User: The target is a gammaproteobacterial acetyltransferase, possibly one domain of it, and the binder is a nanobody.

Target sequence: MLIKKAVSLLQLLHSQVIYKFCMKSFGSKSRIISPMLIVNPKYIEIGRGVLIRDGLRLEVVDPQNDVVISIGDNVNIEQNCHIIGRVRVSIGDNVTITGNCSIVDVSHPYEDINDKTKIGQRISNVAQPVIIGDGTFIGFGSHISPGVTIGKHCVVGAGAVVTRSIPDYSVVAGIPAKIIKRFSFEDNEWINIAS

Starting nanobody: QVKLEESGGGLVQAGRSLRLSCAASEHLDSFASVGWFRQAPGKERESVAVIYIKISFTSYADSVKGRFTISRDNAKKTLYLQMNSLKPEDTAVYYCAAEDPERGGEYSWGQGTQVTVSS

The two are predicted to dock like this:
């Protein structure tokens, strides 16, 4: 108990010294624990009370804006998550991202079979920002594709691959993810959605 | 499905300005994003300027930053694109688009308005 509190305090002090200097903004009481890779942090804003656990890859590539990755207040990001931005990745307040998730706003066009450029080297010139609304929960091992907007108070089931935008108050699951529940304000209850 | 109707296109000399309008059949606040796209002959459609409604964020293409300004009037259900310091490279069909999260993030598109910039 006391050892855990002491470690947490040291992690907090380390984060408040290092990342407050490096990032465009880094809110009070936020911690990043043992990240794997942080690239171009001056394009990253992180709010207050954010806890990011071990193994984070937080990367801005070819930044297109002054703020490319924005994380709100009271966000939890669990182990081994990848967040990669070029244009904009916006994570709202009170979001939980569990382990092994990926959020990427970069896509690699493949349609031109006569282009000799390796697909991995092709970058779409269409802005495809990713937005995760307030209060949303992202289940373990989920992947959020470029251009997806996830509304507020959504649940993304474990292992889901989200390729299409999701309205507020929805539960999605599967590969590719489909809406399986929605909250009805008229009925004041969650309603199953027929597939 | 929202109806989008562009207006304000035309022929204009390089260095001059033009303002595009897009009338929507629904309030703009109901969408995840609203924006302007363009397609020049023989090229792929590209985003020009997009407002992401649910967050305070506006994206501009590098080629138009500092010259073009996107704005909206929610009361009039109208989206605008102010195009200053026009260049021949800006010649394209300009499309208004709205992203509807209720339809999986599909864009609804207007018919397009031609902008031609002469040197």

Where is the site?

Advisor: It spans target strand residues S90, I131 and R182 and loops that include N65, V87, N125 to P129, T149 and R164 to P167. Numbering is sequential along each chain. All structures and binding effects here are computed, and confirming them would take experiments.

User: The nanobody's CDR3 residue E102 rests against target P167 and forms a salt bridge with R182. What does E102T do?

Advisor: It is predicted to diminish binding. No reliable pose emerges, so losing the charge pair is only a plausible cause.

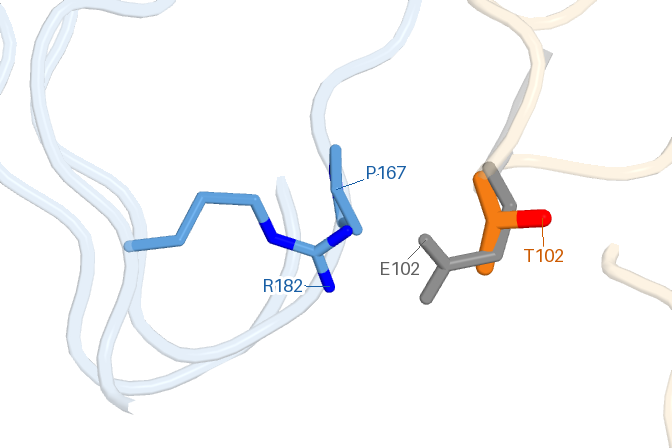
E102T beside target P167 and R182, with the old side chain gray, the new one orange and target residues blue. In every panel, a dashed line is a polar contact in that particular model; the text goes by what most predictions agree on, which may be fewer bonds.

User: Next door, P101 grazes target S165, I166 and P167. What about P101T?

Advisor: The modelled interface improves, and this variant becomes the working design. T101 packs against target T149, S165 and P167, although binder K65 loses its hydrogen bond to the backbone of target Q64. Without proline's ring, the loop may settle closer.

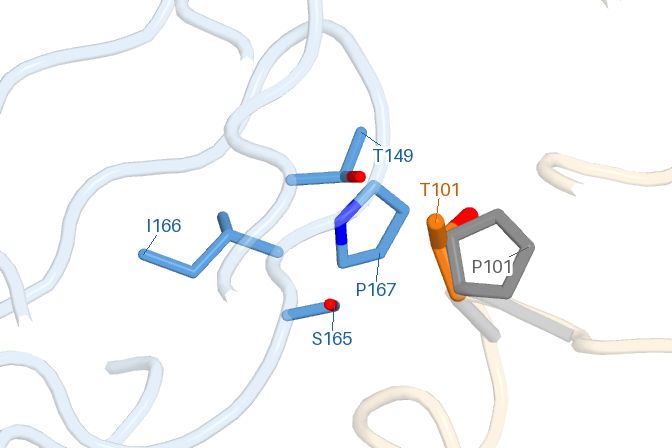
P101T with target T149, S165, I166 and P167.

User: In CDR2, I55 touches target S90 and I131. How does I55V fare?

Advisor: The modelled interface deteriorates. Valine keeps I131 but loses S90, probably because it is shorter, and a new contact between binder F57 and target P129 does not compensate.

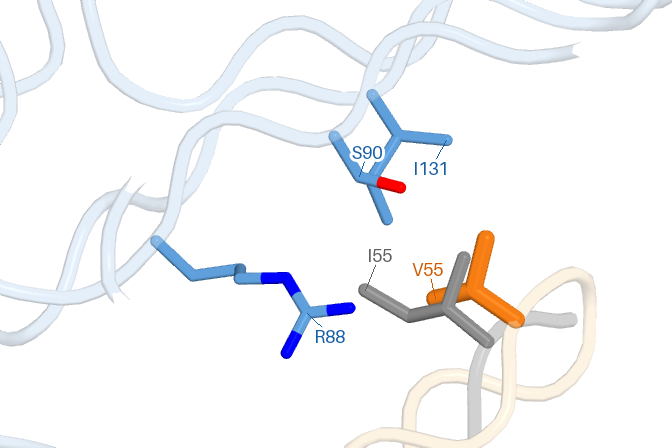
I55V with target R88, S90 and I131.

User: S59, also in CDR2, only brushes target A127. What happens with S59G?

Advisor: This substitution is predicted to diminish binding sharply. There is no dependable pose to interpret, though glycine might loosen the local backbone.

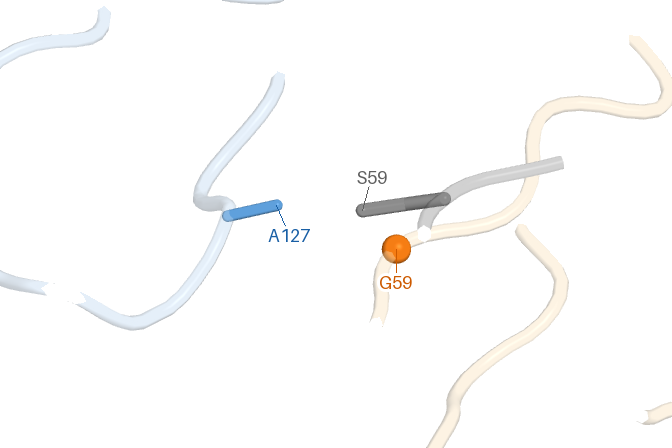
S59G with target A127.

User: Y52 in CDR2 lies against target P129 and I131. And Y52S?

Advisor: Predicted binding diminishes. Serine scarcely reaches either residue, suggesting that the ring's bulk matters. Packing shifts elsewhere too, with binder I55 losing target S90 and binder E102 losing target P167.

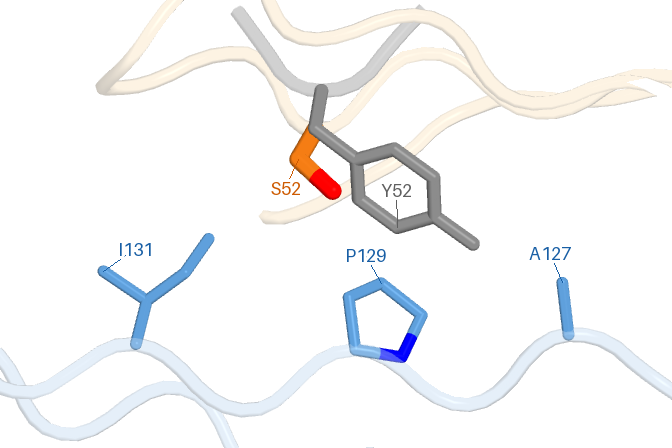
Y52S with target A127, P129 and I131.

User: Back at S59, with its light touch on target A127, what does S59F do?

Advisor: It is predicted to boost binding and joins P101T in the working design. F59 packs against target V87 and A127, plausibly covering nonpolar surface that serine leaves open. In the framework, E46 now touches target N125, and S47 hydrogen-bonds to the target backbone at N125 and A127. Meanwhile, binder R103 and G104 lose backbone hydrogen bonds to target R164 and S165.

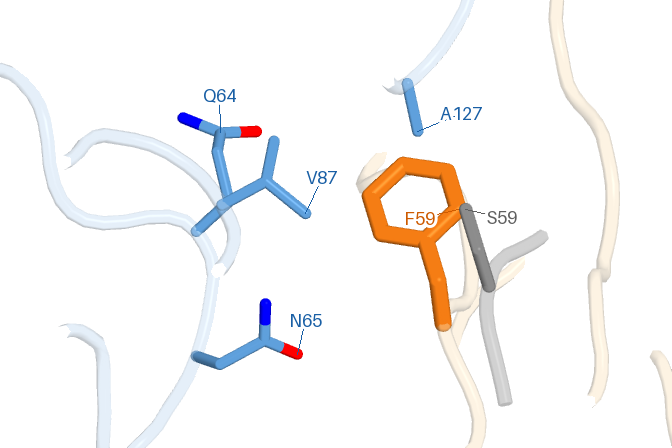
S59F with target Q64, N65, V87 and A127.

User: Its CDR2 neighbor T58 has no lasting target contact. What about T58F?

Advisor: Predicted binding is essentially unchanged, and T58 stays. The ring finds no steady partner either, so this position probably faces away from the target.

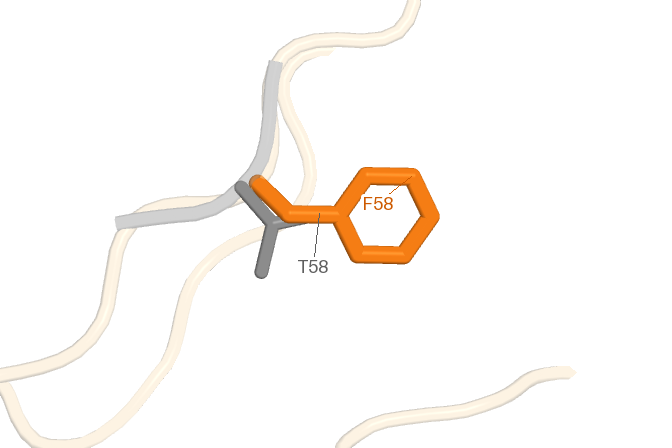
T58F, with no target residue near enough to draw.

User: What if Y52H replaces the tyrosine on target P129 and I131?

Advisor: The modelled interface deteriorates greatly. Histidine keeps P129 but loses I131, even as binder G104 regains its bond to target S165. A smaller, more polar ring seems poorly suited to this nonpolar patch.

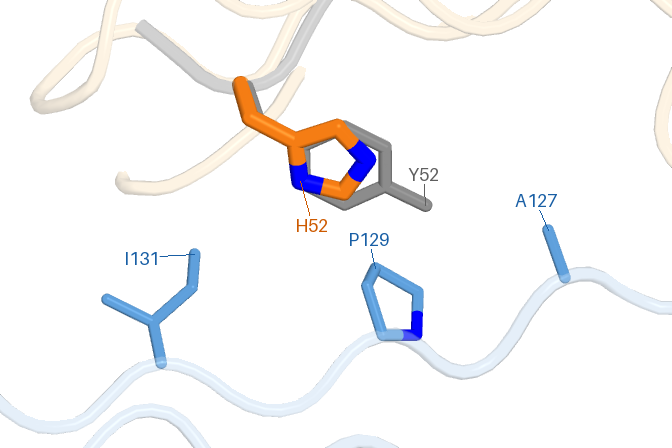
Y52H with target A127, P129 and I131.

User: And Y52F, at that same contact with target P129 and I131?

Advisor: It is predicted to diminish binding, though less than histidine. Phenylalanine touches both residues, so the contacts do not explain the drop. Tyrosine's hydroxyl apparently contributes something.

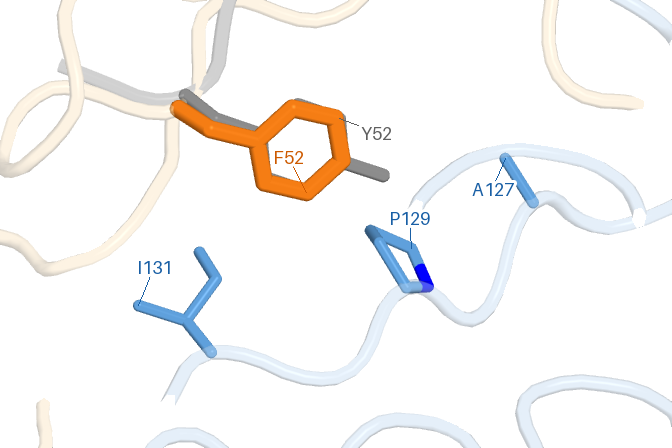
Y52F with target A127, P129 and I131.

User: F31 in CDR1 makes no stable target contact, while F59 covers target V87 and A127. How do F31L and F59Y fare together?

Advisor: The modelled interface improves, and both enter the working design. L31 has no steady contact and Y59 keeps the same partners, while binder E106 loses its salt bridge with target R164. These contacts leave the gain unexplained, and neither substitution can be credited alone.

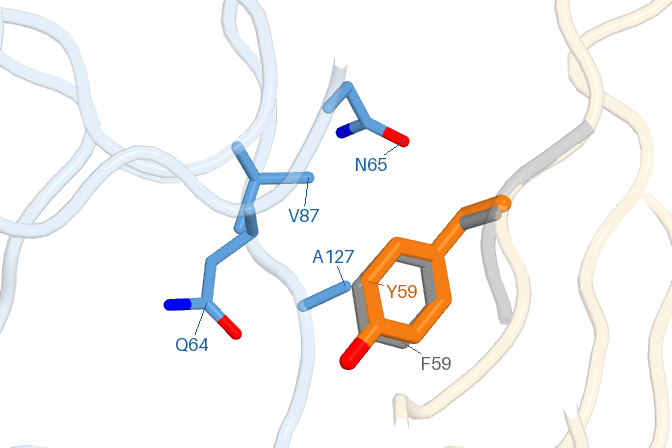
F59Y with target Q64, N65, V87 and A127.

User: Binder E102 meets target P167 and R182, and the backbone of binder R103 hydrogen-bonds to target R164. What about E102W with R103D?

Advisor: Predicted binding diminishes steeply. W102 lies against P167 and R182 but cannot form the salt bridge, D103 disengages, and binder T101 loses target T149. Binder E106 regains its bridge to target R164. The lost polar contacts may be responsible, but the substitutions' effects cannot be separated.

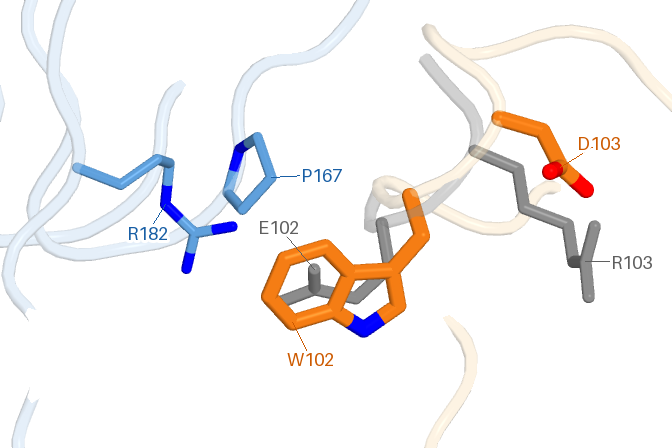
E102W and R103D with target P167 and R182.

User: G105 in CDR3 skims target S165. What does G105L do?

Advisor: The modelled interface deteriorates markedly. Leucine makes no persistent contact, and binder E102 loses target P167. The loop may depend on glycine's small size or backbone freedom.

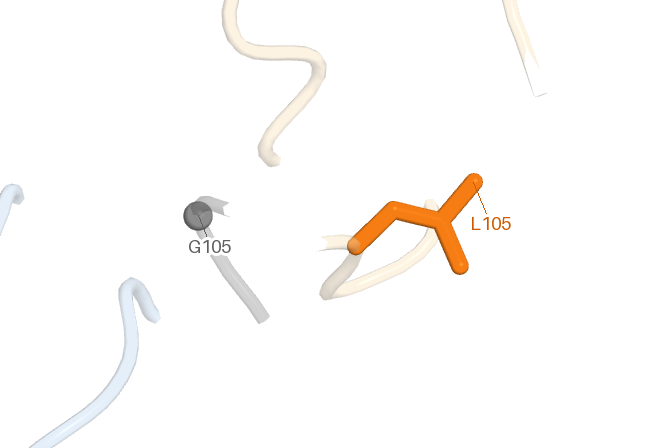
G105L, with the old binder overlaid on the new pose and no target residue near enough to draw.

User: Returning to Y52 on target P129 and I131, how does Y52N fare?

Advisor: It is predicted to diminish binding greatly. Asparagine keeps I131 and hydrogen-bonds to target T149, but loses P129. Binder K54 gains target T149 as T101 loses it, and binder E102 loses target P167. The new bond apparently cannot replace the lost packing.

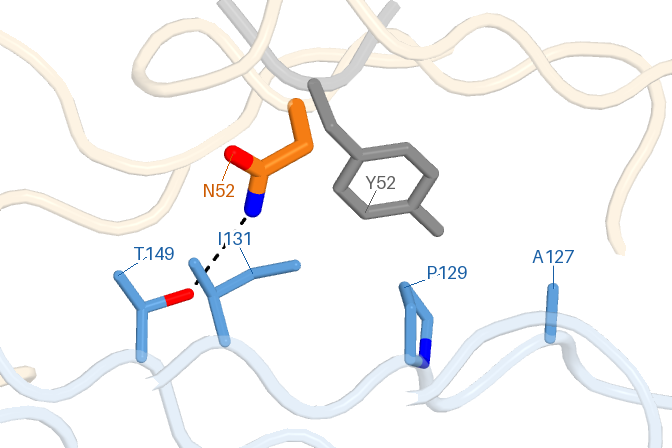
Y52N with target A127, P129, I131 and T149.

User: Binder I55 now touches target I131, and G105 grazes target S165. What about I55N with G105N?

Advisor: The modelled interface deteriorates severely. Yet N55 keeps I131 and hydrogen-bonds to target S90, while N105 packs against target R164 and S165 and hydrogen-bonds to the latter. Burying polar groups or losing glycine may cost more than those bonds return, though neither cause is isolated.

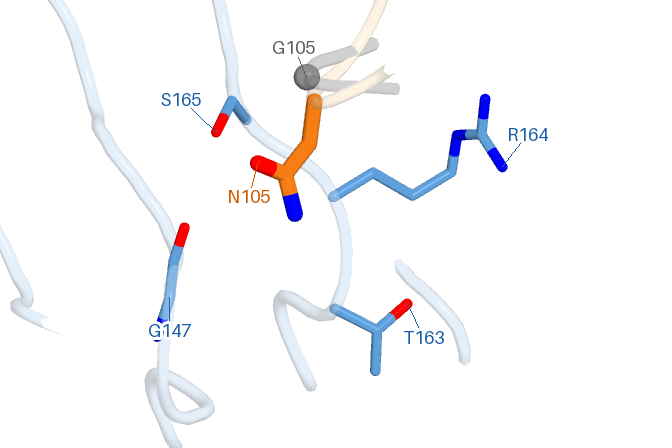
G105N with target G147, T163, R164 and S165.

User: F57 in CDR2 spans target N65, V87 and R88. What happens with F57G?

Advisor: Predicted binding diminishes drastically. No trustworthy pose results, but removing the ring presumably forfeits its broad packing.

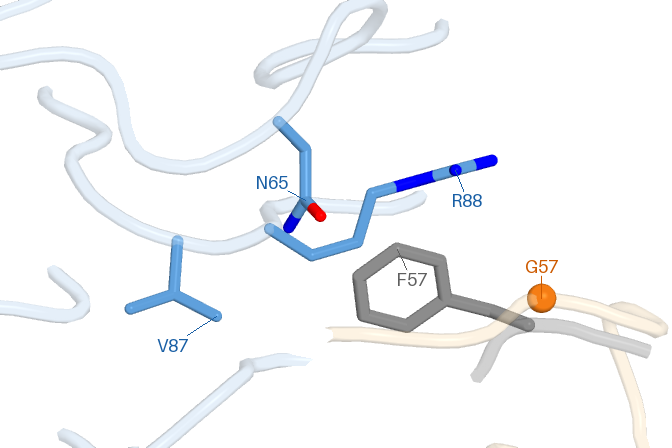
F57G with target N65, V87 and R88.

User: With F57 on that patch and binder T101 on target T149, S165 and P167, what do F57L and T101Y do?

Advisor: Together they are predicted to diminish binding sharply. L57 retains only R88, and Y101 loses S165. Binder Y52 also loses target I131, while framework F37 gains target V126. Leucine may be too small or tyrosine too bulky.

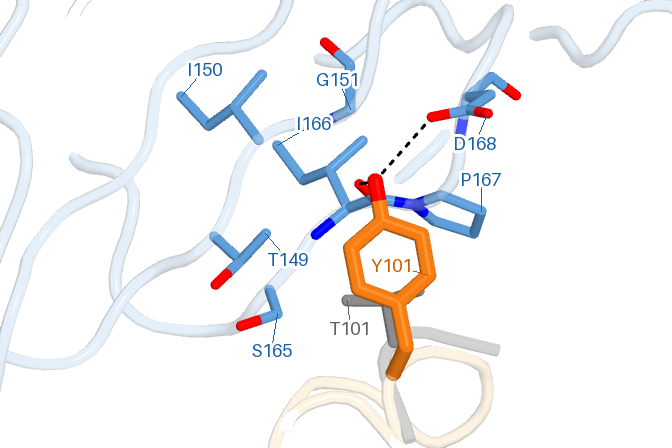
T101Y with target T149, I150, G151, S165, I166, P167 and D168.

User: Binder Y52 covers target P129 and I131, and F57 covers target N65, V87 and R88. What about Y52F with F57L?

Advisor: The modelled interface deteriorates. F52 shifts onto target A127 and P129, and L57 only grazes its patch. Binder E102 loses target P167 and R182, and framework E44 approaches the like charge of target E111. Such scattered changes suggest that the whole nanobody shifts.

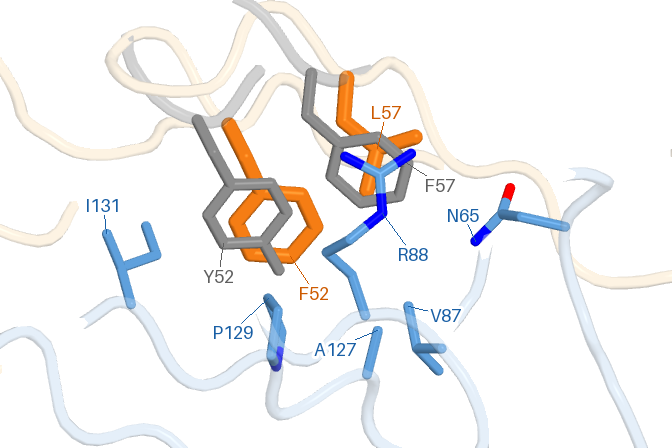
F57L and Y52F with target N65, V87, R88, A127, P129 and I131.

User: Which design comes out best overall?

Advisor: The working design carrying F31L, S59Y and P101T. Its modelled interface is greatly improved over the start and is predicted with confidence.

Final nanobody: QVKLEESGGGLVQAGRSLRLSCAASEHLDSLASVGWFRQAPGKERESVAVIYIKISFTYYADSVKGRFTISRDNAKKTLYLQMNSLKPEDTAVYYCAAEDTERGGEYSWGQGTQVTVSS

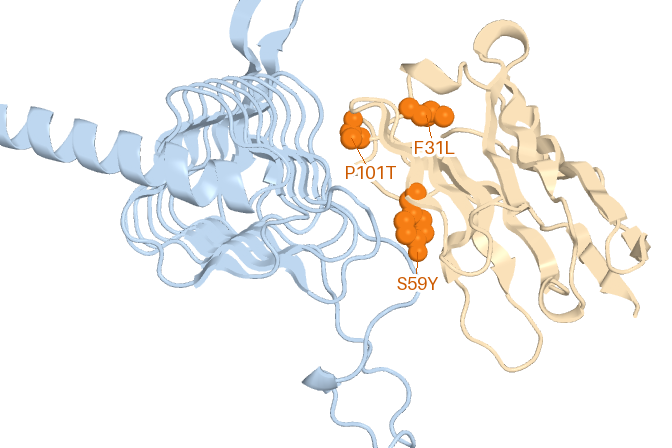
The whole final complex, with the target pale blue, the binder pale orange and side chains that differ from the start as orange spheres.

User: What does this target want from a binder?

Advisor: The predictions favor an aromatic, largely nonpolar CDR2: tyrosine at 52 on target P129 and I131, isoleucine at 55 on I131, phenylalanine at 57 across N65, V87 and R88, and an aromatic ring at 59 over V87 and A127.

In CDR3, they favor threonine at 101 against target T149, S165 and P167, glutamate at 102 opposite target R182, and glycine at 105. Binder E99, R103 and G104 supply hydrogen bonds to target R164 and S165, while framework S47 and K65 bond to the target's backbone.

They argue against shrinking the CDR2 contact residues, removing the charge at 102, enlarging 105, or trading nonpolar packing for extra hydrogen bonds.